The starting design is an 89-residue helical minibinder that sits against YiiQ, an uncharacterized Escherichia coli protein.

Target: QTPDTATTAPYLLAGAPTFDLSISQFREDFNSQNPSLPLNEFRAIDSSPDKANLTRAASKINENLYASTALERGTLKIKSIQMTWLPIQGPEQKAAKAKAQEYMAAVIRTLTPLMTKTQSQKKLQSLLTAGKNKRYYTETEGALRYVVADNGEKGLTFAVEPIKLALSESLEGLNK

Starting binder: MSREEIRRKFRELREEFLKKFSEILKIIDTHMPEGELAPELREVQTFFLKFFLADEPKLSDEQVARDVESLKEAIELAQELKEKLEAAA

Nothing here is measured: every structure and every outcome is a computed prediction.

The binder's second helix lies across the target's strands, with L49 and L53 against target Y66, F48 and F52 against target I45, and R42 against target A149. From the first helix, D29 forms salt bridges with target R56 and R73. Residues belong to the binder unless marked as the target's.

In round 1, D29E with A87E appears to impair predicted binding. The longer E29 keeps the salt bridge to target R73, loses the one to target R56 and approaches the like charge of target D46, and the pose shifts. Position 87 makes no steady contact, so the displaced carboxylate is the likelier cause.

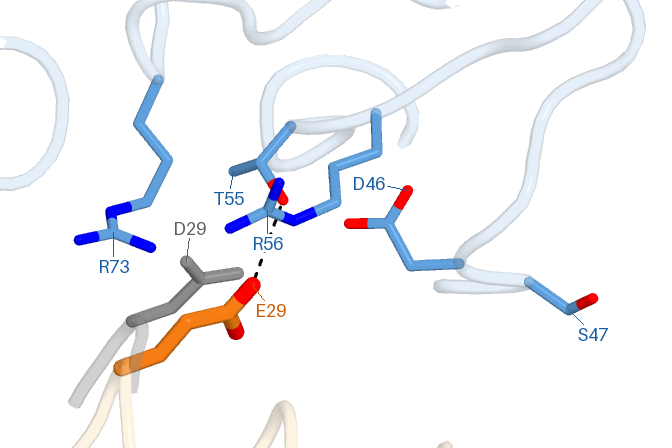
D29E beside target D46, R56 and R73, with the old side chain gray, the new one orange and target residues blue. Each close-up shows one of several predicted models, with close polar atoms joined by dashes; the discussion ignores those that don't recur across predictions.

Round 2 tries P39Y and L49V, and the variant ranks below the running best for predicted binding. Y39 adds packing against target T8 and Y136, but V49 holds only target Y66, where leucine also reaches target T84. Valine may be too short to span them.

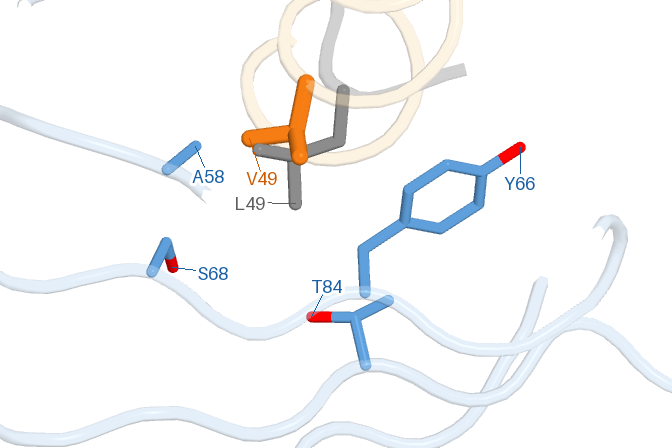
L49V with target Y66 and T84.

In round 3, R42S and F52Y probably leave the binder holding on just as tightly in the model. S42 trades packing on target A149 for a hydrogen bond to target N151. Y52 stays against target I45 and hydrogen bonds to the backbone of target A44 and D46. These polar contacts bring no net gain, and the starting design stays.

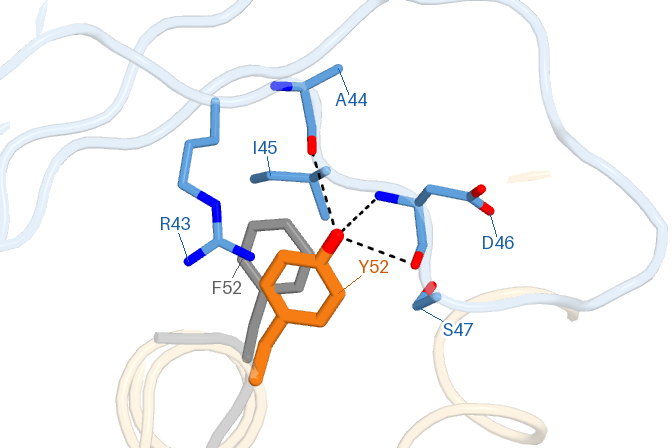
F52Y with target A44, I45 and D46.

Under A38V and T46P in round 4, predicted affinity goes up. Position 38 has no steady contact before or after, and P46 meets target T84 and L86 as threonine does, so these contacts do not explain the gain. The helix may settle differently, since E43 gains a salt bridge to target R135. Both replacements carry forward.

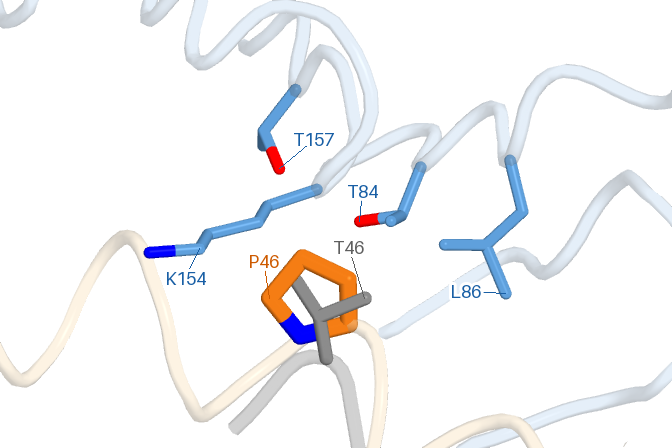
T46P with target T84 and L86.

The round 5 binder, with D29E and R42I, is predicted to underperform the running best. E29 again gives up the salt bridge to target R56, and L25 loses its packing there. I42 leaves target A149 for target R135. The repeated loss suggests that aspartate's shorter reach suits this site, though I42 may share the blame.

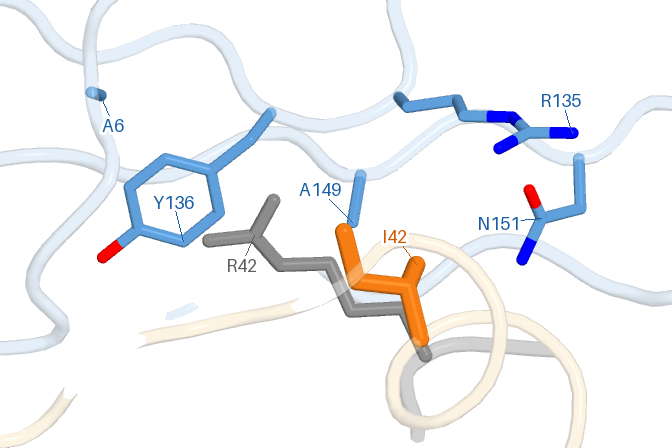
R42I with target R135, Y136 and A149.

In round 6, P33Y with L49I appears to weaken modelled binding. Y33 loses proline's backbone hydrogen bond with target A14 and only grazes the target. I49 picks up target A58 but, like valine, loses target T84. Branching close to the backbone may fit poorly here.

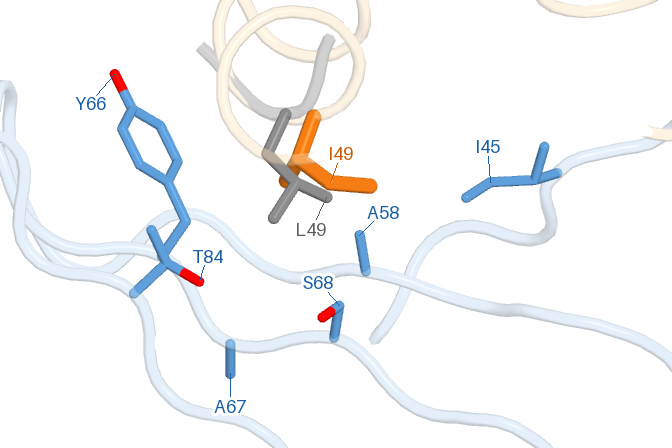
L49I with target A58, Y66 and T84.

Round 7 brings L25Y and D29Y, which rank lower for predicted binding than the running best. Both tyrosines hydrogen bond to target R56, but its salt bridge with position 29 is gone, and I28 comes away from target L12. Neutral rings seem a poor substitute for a carboxylate beside this arginine.

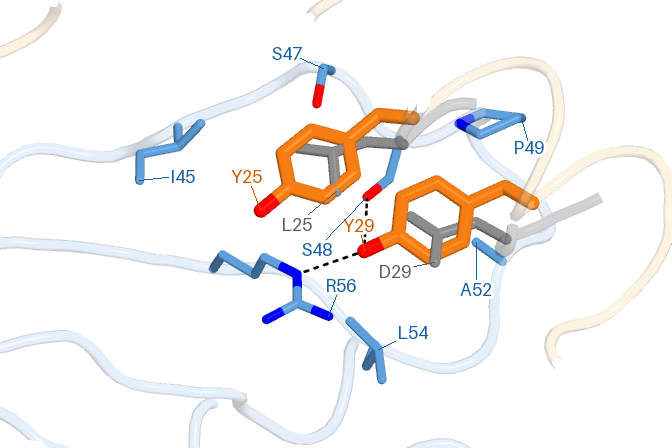
D29Y and L25Y with target S47, S48 and R56.

In round 8, L25A, P33Y, P46T and S60D probably leave modelled binding about as tight. The pose shifts: A25 moves from target S47 and R56 to target P49, and Y33 finds target A9, Y11 and Y136. T46 keeps proline's partners, and D60 has no steady contact. Gains and losses may cancel, and proline at 46 does not look essential. Nothing is kept.

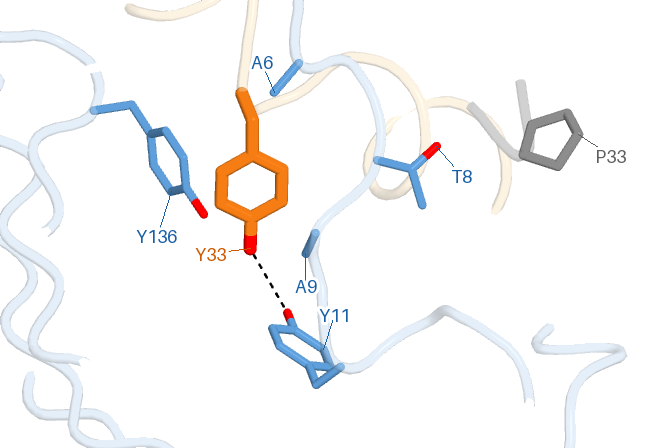
P33Y with target A9, Y11 and Y136, the old binder overlaid on the new pose.

Under T30G, P33K, L53V and E73Y in round 9, predicted affinity drops sharply. The variant cannot be placed reliably, so its contacts are unknown. In the running best, L53 rests on target A58, S59, K60 and Y66. Shortening it could loosen that patch, and glycine could weaken the first helix, but neither effect is isolated.

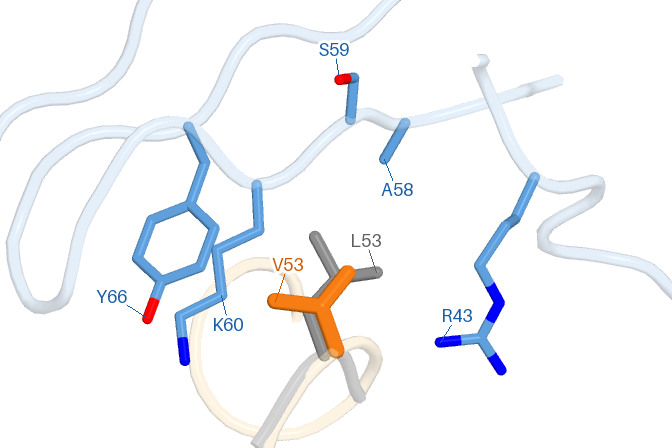
L53V with target A58, S59, K60 and Y66.

With E34N, R42W, K50F and F52S, the round 10 binder is predicted to roughly match the running best. W42 keeps arginine's partners and spreads onto target Y11, V147 and T157, while F50 packs where lysine does. S52 loses target R43, N34 only brushes target L13, and L25 leaves target S47 and R56. These losses may offset the larger ring, and the variant is set aside.

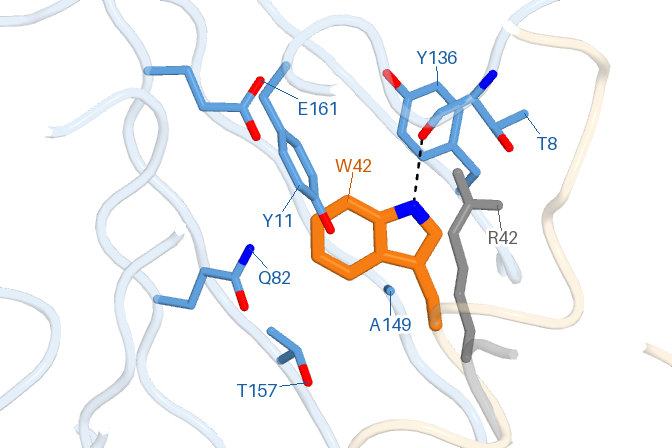
R42W with target Y11, Y136, A149 and T157.

In round 11, L25T, P33F, E34P and L49I appear to impair predicted binding severely. The pose shifts, T25 loses target S47 and R56, and P34 loses target L13. F33 exchanges a backbone hydrogen bond for packing on target L12. I49 retains only target Y66, which again suggests that leucine fits better.

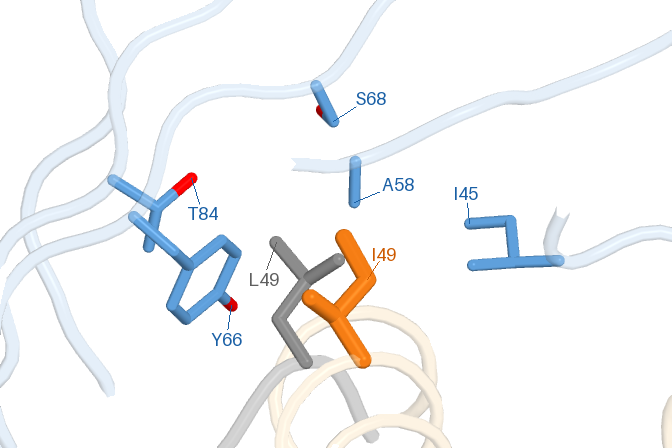
L49I with target Y66, S68 and T84.

Round 12 pairs P33V with R42W, and this variant ranks above the running best for predicted binding. V33 has no steady contact, whereas W42 hydrogen bonds to target Y11 and N151 and covers target V147, A149, T157 and A159. A broad ring plausibly buries these small side chains better than arginine can, though V33 may contribute indirectly. Both replacements carry forward.

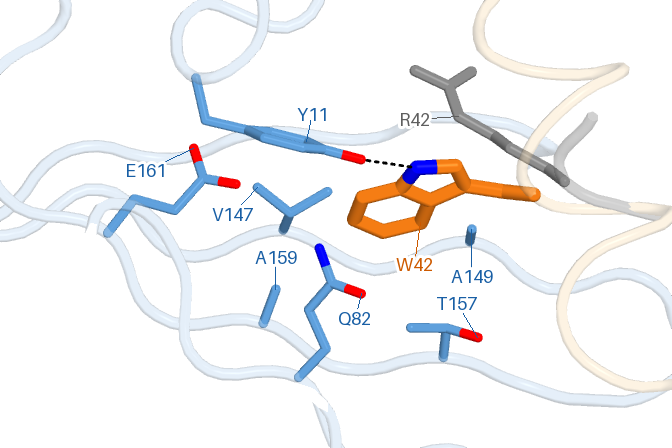
R42W with target Y11, V147, A149, T157 and A159.

In round 13, L25V, G35H, L37F and F52D probably leave the modelled grip about as tight. V25 still touches target R56, H35 loses a backbone hydrogen bond to target T8, and position 37 remains without steady contact. D52 swaps aromatic packing for a salt bridge with target R43, perhaps an even trade. The running best stays.

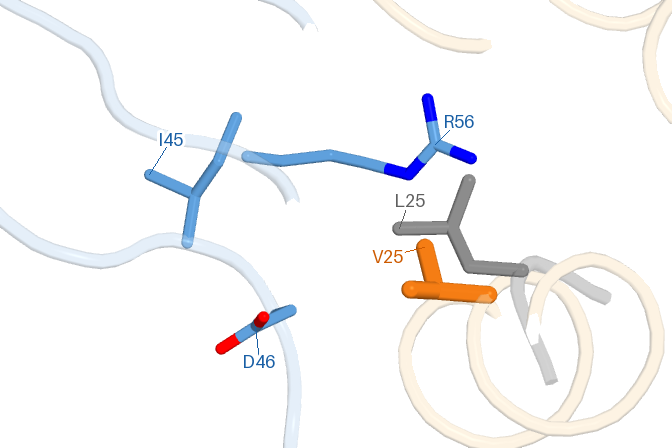
L25V with target D46 and R56.

Under S22Y, M32P, E40M and W42Y in round 14, predicted affinity rises. Y22 lies against target I45, D46 and S47, where serine has no steady contact. P32 moves from target A14 to target L13, and position 40 still only skims target R135. Y42 loses target Y11 but gains target Y136 and keeps most of the strand patch. The added surface at 22 is a plausible contributor, and all four replacements are kept.

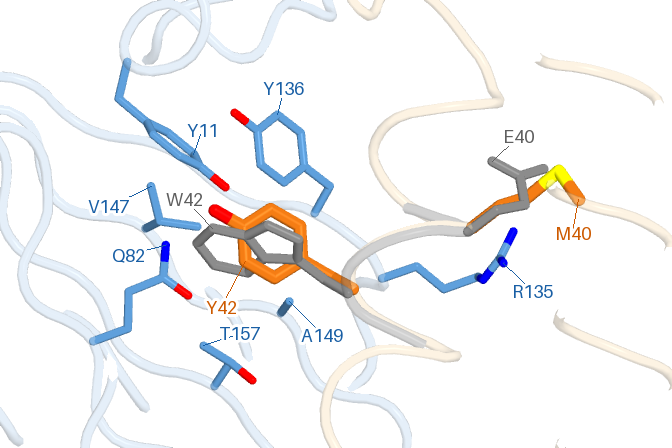
W42Y and E40M with target R135, Y136, V147 and A149.

The round 14 variant is the best overall, ranking far above the start with a confidently predicted interface. It carries S22Y, M32P, P33V, A38V, E40M, R42Y and T46P.

Final binder: MSREEIRRKFRELREEFLKKFYEILKIIDTHPVEGELVPMLYEVQPFFLKFFLADEPKLSDEQVARDVESLKEAIELAQELKEKLEAAA

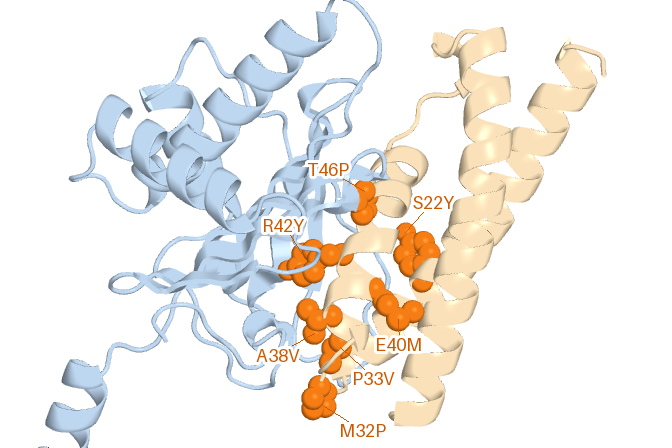
The final complex, with the target pale blue, the binder pale orange and side chains that differ from the start as orange spheres.

Because the replacements come in groups, preferences at single positions are inferences. The predictions favor an aromatic ring at 42 over target V147, A149 and T157, leucines at 49 and 53 around target Y66, and aspartate at 29 paired with target R56. Tyrosine at 22 extends the interface, and glutamate at 43 complements target R135 and K154. Position 52 appears to accept aromatic, small or acidic side chains. The predictions disfavor glutamate or tyrosine at 29, valine or isoleucine at 49 and, less certainly, a shorter side chain at 53.